# Designing a nanobody against an AlpA family transcriptional regulator

The target is an AlpA family transcriptional regulator from Alphaproteobacteria.

Target sequence: MPNHPFPRTGYVRLSSILAPAGPIPVSKSTWWQGVKDGRFPKPHKLGPRTTVWKAEDIRSLFESEDAGDV

Starting nanobody, numbered sequentially along the chain: EVQLQASGGGLVQAGGSLRLSCAASGSTFGIQSMAWYRQSPGKERELVAKSGILGPKYADSVKGRFTISNDAAKNTVDLQMNSLKPEDTAVYYCNARIRNFRVENSRLYDVWGQGTQVTVSS

Computed backbone of the complex, before any changes:
Amino acid sequence: MPNHPFPRTGYVRLSSILAPAGPIPVSKSTWWQGVKDGRFPKPHKLGPRTTVWKAEDIRSLFESEDAGDV
Amino acid sequence: EVQLQASGGGLVQAGGSLRLSCAASGSTFGIQSMAWYRQSPGKERELVAKSGILGPKYADSVKGRFTISNDAAKNTVDLQMNSLKPEDTAVYYCNARIRNFRVENSRLYDVWGQGTQVTVSS
């Protein structure tokens, strides 16, 4: 299924990460639990209302799922 | 470090069912996915089913017959195997794929459990 291209670099907000707008098909609560557990990348704050993630780290979640061994 | 313990294998008649279970213990932070692989004599280990962020994935040979499920609270992954065939006979291995984002420049790596034999008689 075609999606909007996910950026290869730069920063993205949660609304661009989670389905349906983004590639990661989990709920917000699952996402934040994963951040706490180290399963998902930690955010960066660019300002008091602006929480973002590095695009490269998000790509690693869905690109590396099929990555090779070791 | 993570340790995996697989259970539930055995001998079953063709058409029967088995349920495999794999429990993860130790430092289970960073588990990205858990999966079942199998290996028959003379063949390479192959993916059977994976439970990861993009939802479950199955080998074509088991679609509709096998169901993977996980319980994140217990760090377990189960494989319900229905309508078993002799070609499903193999050693089944549990796998966890790990990346801990608490660690700068973390790498993705695999942990493997001991195999559990599944034998399907005609």
């Amino acid at each position: 299924m075609p999606n909007h291209p996910f950026p290869r670099t730069g920063y993205v907000r949660l609304s661009s990460i989670l389905a349906p707008a983004g590639p990661i098909p989990v709920s917000k609560s699952t996402w934040w639990q994963g951040v706490k557990d180290g399963r998902f990348p930690k955010p960066h704050k660019l300002g008091p209302r602006t929480t973002v993630w590095k695009a490269e780290d998000i790509r690693s979640l869905f690109e590396s799922e099929d990555a090779g061994d070791v | 470090e993570v340790q995996l313990q697989a259970s539930g294998g055995g001998l079953v008649q063709a058409g029967g069912s088995l349920r495999l279970s794999c429990a993860a213990s130790g430092s289970t932070f960073g588990i990205q996915s858990m999966a079942w692989y199998r290996q028959s004599p003379g063949k390479e280990r192959e993916l059977v089913a994976k439970s990861g962020i993009l939802g479950p994935k199955y080998a074509d040979s088991v679609k509709g017959r096998f169901t993977i499920s996980n319980d994140a609270a217990k760090n377990t992954v189960d494989l319900q195997m229905n309508s078993l065939k002799p070609e499903d006979t193999a050693v089944y291995y549990c796998n966890a794929r790990i990346r801990n984002f608490r660690v700068e420049n973390s790498r993705l790596y695999d942990v493997w459990g001991q195999g559990t034999q599944v034998t399907v008689s005609s």

The structures and binding effects here are model predictions, so experiments could tell a different story.

## CDR2 and CDR3 against the target's loops and helices

Does binding drop in the I53K variant? Yes, it is predicted to drop sharply. The binder's Ile53, in CDR2, rests against the target's Ile24, Phe40 and Glu65. With lysine, the model cannot place the binder reliably, probably because a charge is costly in this largely hydrophobic spot.

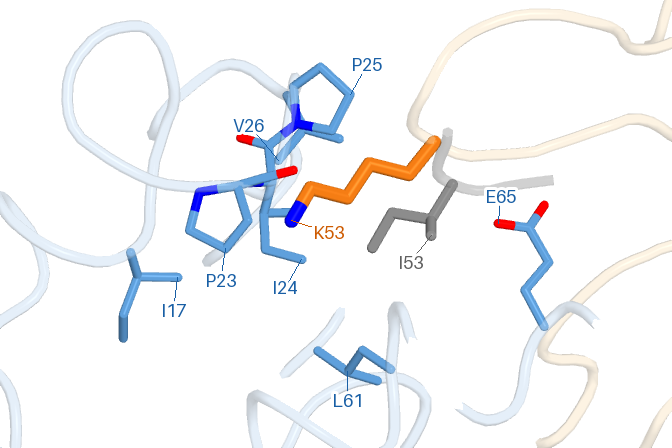
I53K laid onto the parent's pose near the target's Ile24, Pro25 and Glu65, with the old side chain gray, the new one orange and target residues blue. Dashes in these pictures mark polar contacts in a single prediction; the discussion ignores those that don't recur across predictions.

Does F101G + R102Y help or harm binding? It harms it, the model predicts, and leaves the pose uncertain. In CDR3, Phe101 lies against the target's Gly38 to Pro41, Asp57 and Leu61, while Arg102 hydrogen bonds to the backbone of the target's Lys36. Losing the ring or the hydrogen bond could be responsible.

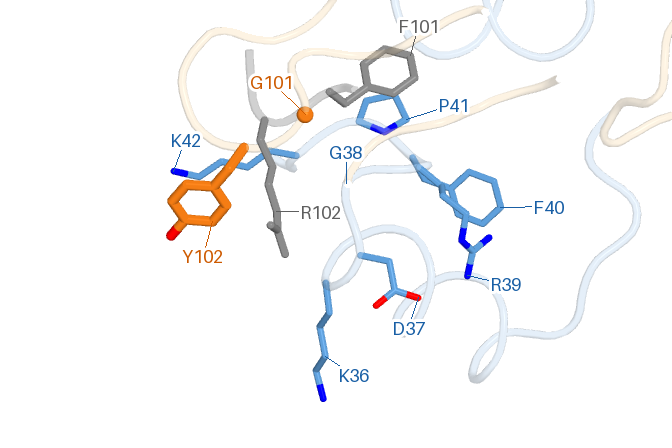
F101G + R102Y beside the target's Lys36 to Lys42.

If we introduce S33T + F101Y, should the binder improve? No, expect a decline, with no dependable pose. Ser33 in CDR1 has no lasting target contact. Tyrosine keeps a ring at 101 but adds a hydroxyl that may suit the site poorly, though the two changes cannot be separated.

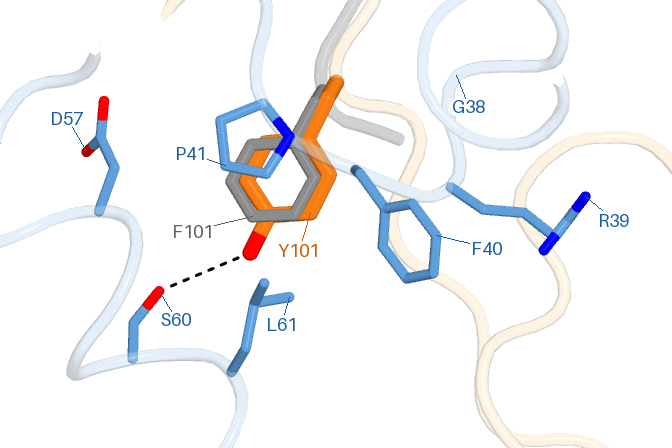
F101Y near the target's Phe40, Pro41 and Leu61.

After F101L, how well does the nanobody bind? Probably less well than the parent, and its placement becomes unclear. Leucine is still hydrophobic, so the surface around the target's Pro41 and Leu61 seems to need the breadth of a flat ring too.

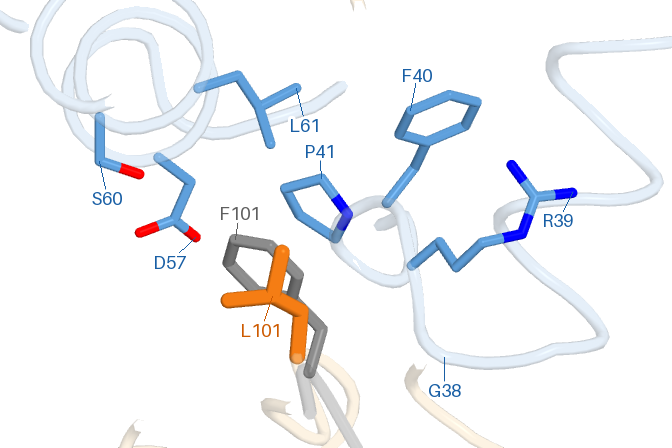
F101L with the target's Gly38 to Pro41 and Leu61.

Does binding fall with R97I + F101Y? Yes, a fall is predicted, again without a settled pose. The binder's Arg97, in CDR3, only grazes the target's Ser64 and acidic tail. Tyr101 has now appeared in two weaker variants, which makes it a suspect, though never on its own.

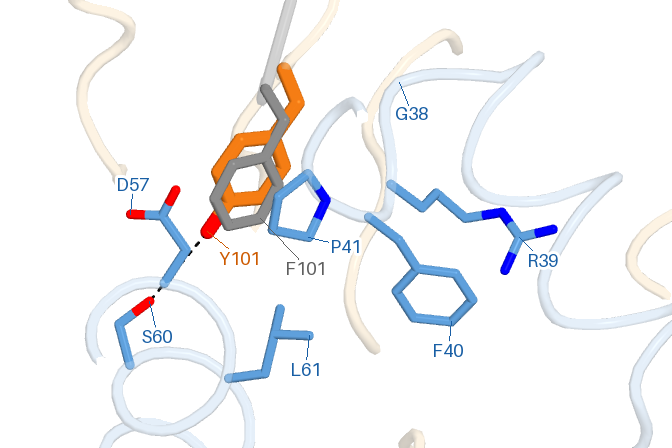
F101Y alongside the target's Pro41, Asp57 and Leu61.

Is F29E + L108I a help or a hindrance? Neither, really, in the prediction. In CDR1, Phe29 brushes the target's Asp37, and glutamate brushes Asp37 and Arg39. In CDR3, Leu108 skims the target's Ser64, and isoleucine skims Ser60 as well. Such light contacts probably contribute little.

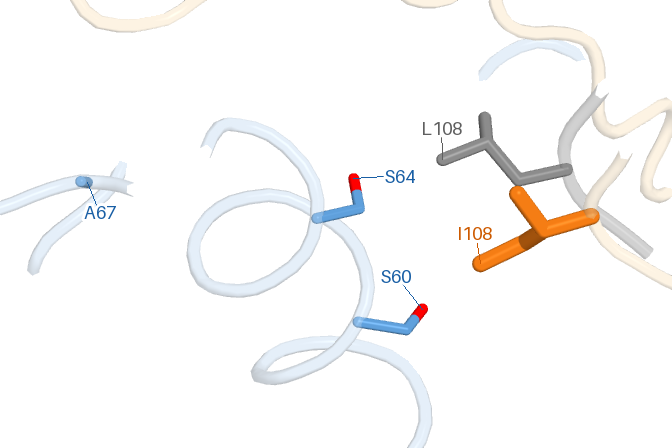
L108I near the target's Ser60, Ser64 and Ala67.

Should we expect a gain from G30Q + L54A? No, expect weaker binding and an unresolved pose. The binder's Leu54 sits against the target's Pro25, Phe62 and Glu65, and alanine is probably too short to cover them. Glutamine could also crowd CDR1, where Gly30 lies near the target's Asp37 to Arg39.

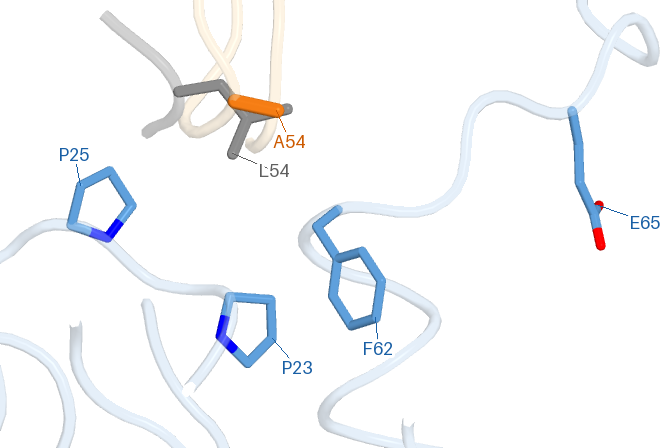
L54A facing the target's Pro25, Phe62 and Glu65.

How does the binder fare after I53R? Probably far worse than the parent, with no trustworthy pose. Like lysine, arginine brings a long, charged side chain to the target's Ile24 and Phe40. The nearby Glu65 apparently cannot compensate for the lost hydrophobic fit.

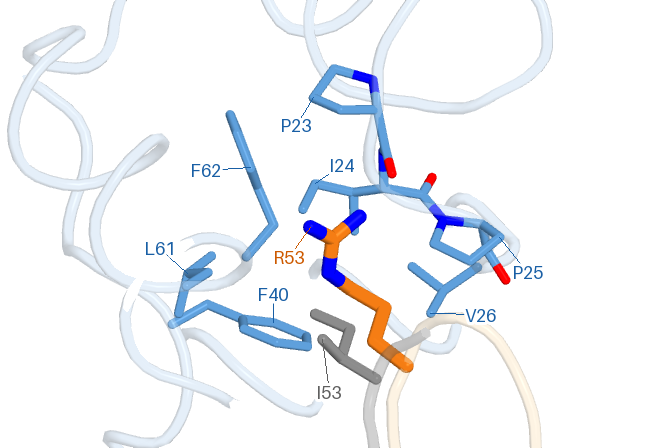
I53R laid onto the parent's pose among the target's Ile24, Val26 and Phe40.

Does I53L + F101W weaken binding? No, predicted binding climbs. Leu53 keeps isoleucine's contacts with the target's Ile24, Phe40 and Glu65. Trp101 keeps phenylalanine's partners, including the backbone hydrogen bond to the target's Gly38. The larger ring may cover them better, though leucine could deserve the credit. Both changes enter the new parent.

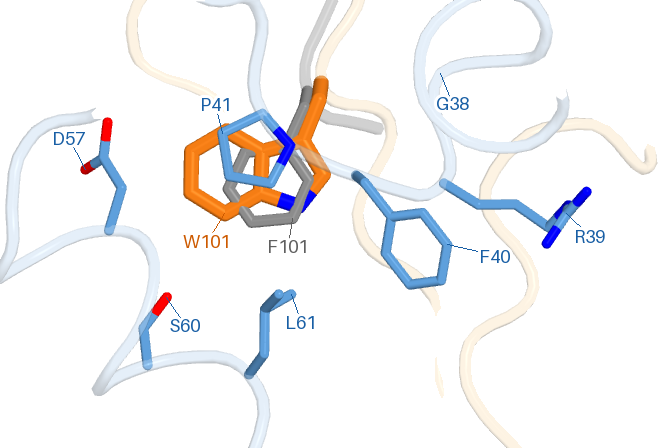
F101W against the target's Gly38 to Pro41, Asp57 and Leu61.

## The target's C-terminal end and the patch around Pro25

Does K57Y + R97F help or hurt? Neither, by the model's estimate. The binder's Lys57, in CDR2, forms a salt bridge with the target's Asp69, while tyrosine finds no steady partner. Phe97 reaches the target's Val70, where arginine only grazed Ser64 and Gly68. These effects may cancel, or the tail may matter little.

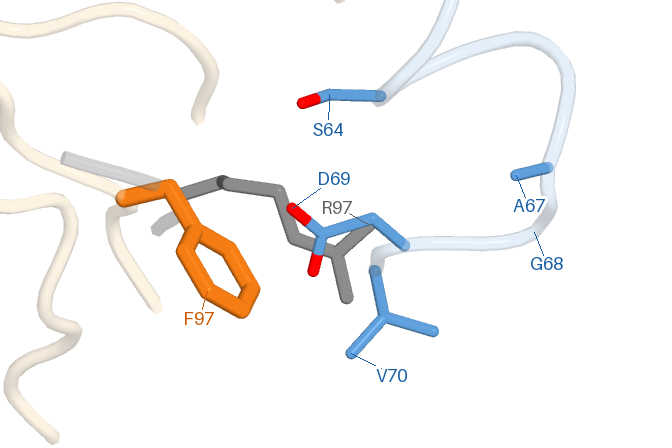
R97F beside the target's Ser64 and Ala67 to Val70.

Would L53F + R97S improve the binder? No, expect no meaningful change. Phe53 keeps the target's Ile24 and Phe40 and gains Leu61, but both it and the binder's Leu54 lose their packing on Glu65. Ser97 gives up only faint contacts. Position 53 appears to accept several hydrophobic shapes.

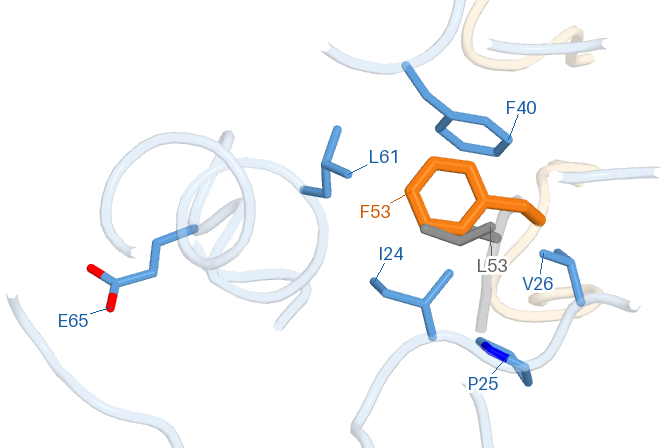
L53F among the target's Ile24, Phe40 and Leu61.

How well does S33K + R99E bind? Probably much less well than the parent, and the model finds no convincing pose. The binder's Ser33 lies just at the target's Glu65, and Arg99 in CDR3 lightly touches Gly38 and Ser60. Lysine may be too bulky, or glutamate may be repelled by this acidic region.

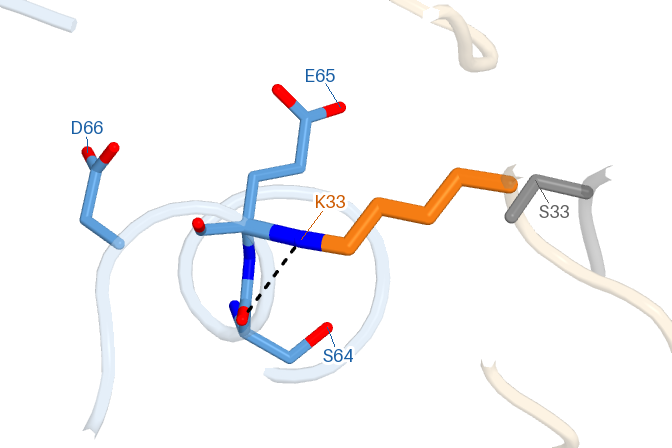
S33K next to the target's Ser64, Glu65 and Asp66.

Does binding suffer with L54F? No, it is predicted to strengthen. Phenylalanine keeps leucine's contacts with the target's Pro25 and Phe62, though not Glu65, and the binder's Leu53 now reaches Pro25 too. An aromatic ring plausibly fits well against proline and another ring. This single change joins the parent.

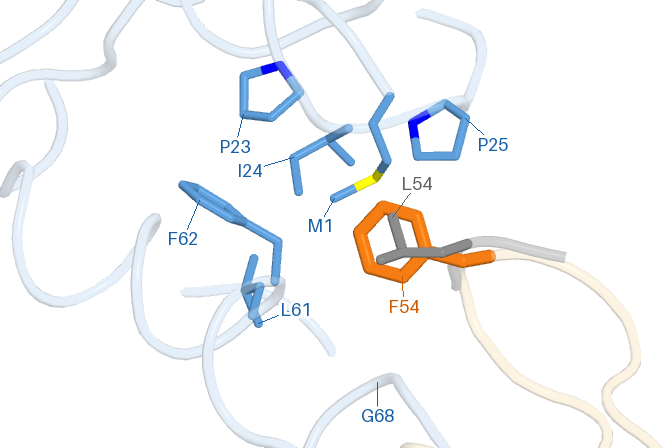
L54F near the target's Pro25, Leu61 and Phe62.

## CDR1 at the target's Asp37, and CDR2 at Ile24 and Phe62

Is G30S + R97I helpful or harmful? Very harmful, according to the model. The backbone hydrogen bond from the binder's Gly30 to the target's Asp37 disappears. So do Phe29's contact with Asp37 and Gln32's hydrogen bond to Arg39, while Arg102 shifts from the target's Lys36 to Asp37. Position 97 has no stable contact either way, so the likelier cause is that CDR1 needs glycine's small size or flexibility.

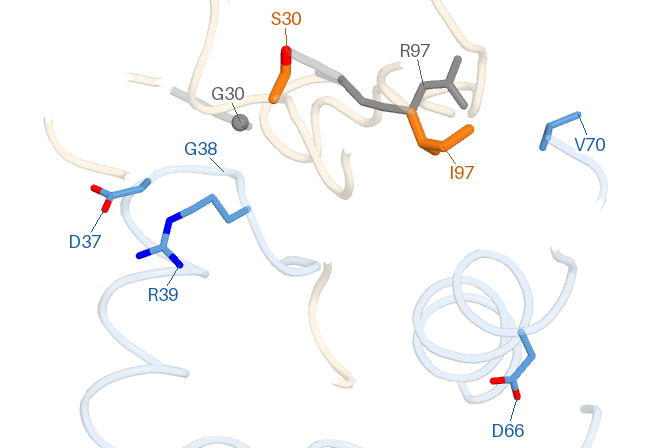
G30S + R97I with the target's Asp37 to Arg39, Asp66 and Val70.

If we make L53R + L108Y, should binding improve? No, expect a steep decline and no reliable pose. The binder's Leu108 has no regular target contact, whereas Leu53 nestles against the target's Ile24, Pro25 and Phe40. Arginine at 53 is the likelier cause, given its earlier showing alone.

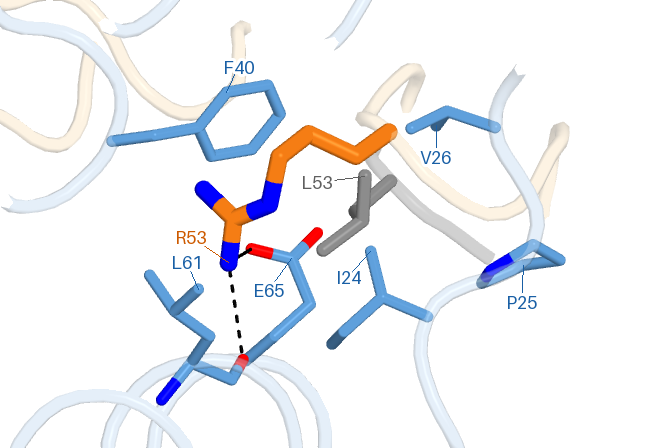
L53R by the target's Ile24, Pro25 and Phe40.

Where does F29W + F54I leave binding? Probably far below the parent's. Ile54 still touches the target's Phe62 but loses Pro25. Trp29 adds the target's Gly38 to its Asp37 contact, yet the binder's Gly30 loses its hydrogen bond to Asp37. Either disruption could explain the drop.

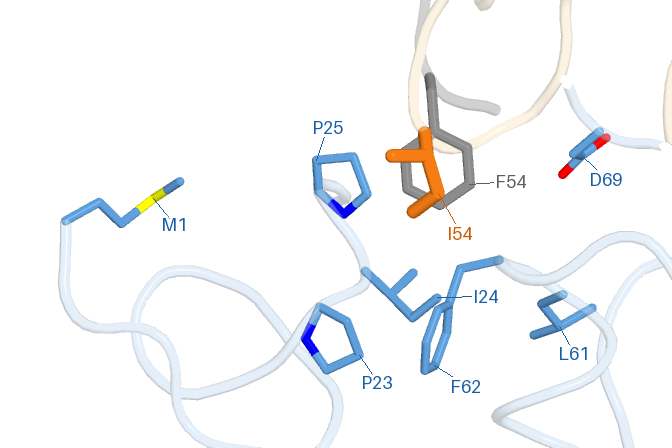
F54I near the target's Pro25 and Phe62.

Does binding drop with F29Y + N100D? No, the prediction has it rising. Tyr29 leans on the target's Asp37 as phenylalanine did, and Asp100 in CDR3 grazes Gly38 as asparagine did. The binder's Arg102 even loses its hydrogen bond to the target's Lys36, so the contacts do not explain the gain. Both changes are carried forward.

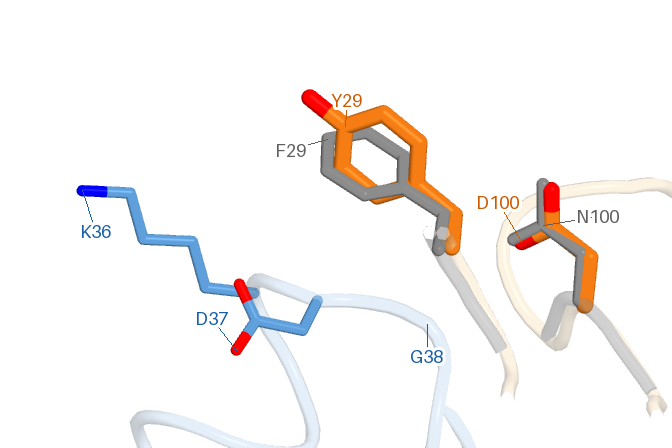
F29Y + N100D beside the target's Lys36, Asp37 and Gly38.

Does L53E help or harm? It harms predicted binding. Glu53 forms a salt bridge with the target's Arg39 and touches Val26 and Phe40, while the binder's Phe54 picks up Leu61. But leucine's contacts with the target's Ile24, Pro25 and Glu65 are gone, and the salt bridge apparently cannot repay that loss.

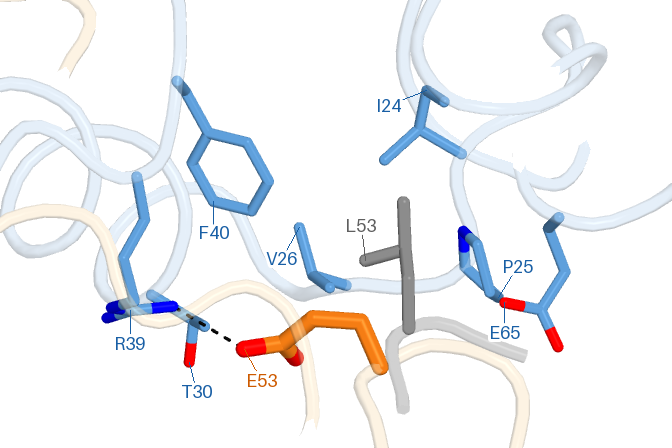
L53E with the target's Val26, Arg39 and Phe40.

Should L53T + F54Y make a better binder? No, expect a decline. Tyr54 keeps phenylalanine's contacts with the target's Pro25, Phe62 and Glu65, but the smaller, more polar Thr53 retains only Pro25. Leaving the target's Ile24 and Phe40 uncovered is the likely cost, although tyrosine's hydroxyl may contribute.

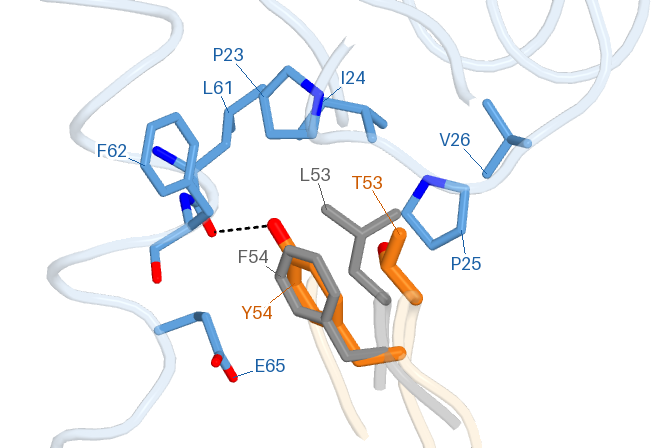
L53T + F54Y among the target's Ile24, Pro25 and Phe62.

## What this target wants from a binder

The best design carries F29Y + I53L + L54F + N100D + F101W. It is predicted to bind far better than the starting nanobody, with a confidently modelled interface.

Final sequence: EVQLQASGGGLVQAGGSLRLSCAASGSTYGIQSMAWYRQSPGKERELVAKSGLFGPKYADSVKGRFTISNDAAKNTVDLQMNSLKPEDTAVYYCNARIRDWRVENSRLYDVWGQGTQVTVSS

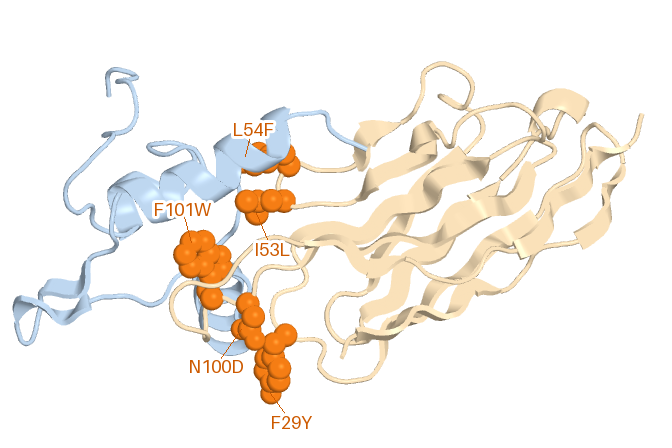
The final complex, with the target pale blue, the binder pale orange and side chains that differ from the start as orange spheres.

The predictions favor hydrophobic side chains at three binder positions. Position 53 suits leucine, or perhaps phenylalanine, against the target's Ile24, Pro25 and Phe40. Position 54 does best with phenylalanine against the target's Pro25 and Phe62. Position 101 favors a large aromatic ring across the target's Gly38 to Pro41, Asp57 and Leu61, with tryptophan in the best design.

Around this core, the predictions favor keeping the binder's Gly30 and Gln32, which hydrogen bond to the backbone of the target's Asp37 and Arg39, and Arg99, which hydrogen bonds to Ser60. Tyr29 and Asp100 help as a pair, while binder positions 57, 97 and 108 seem more forgiving.

The clearest thing to avoid is a charge at 53, especially a positive one. Leucine at 101 also lowers predicted binding. Threonine at 53, alanine or isoleucine at 54, glycine or tyrosine at 101, and replacements for Gly30 or Arg99 all look unfavorable, though each is seen only alongside another change.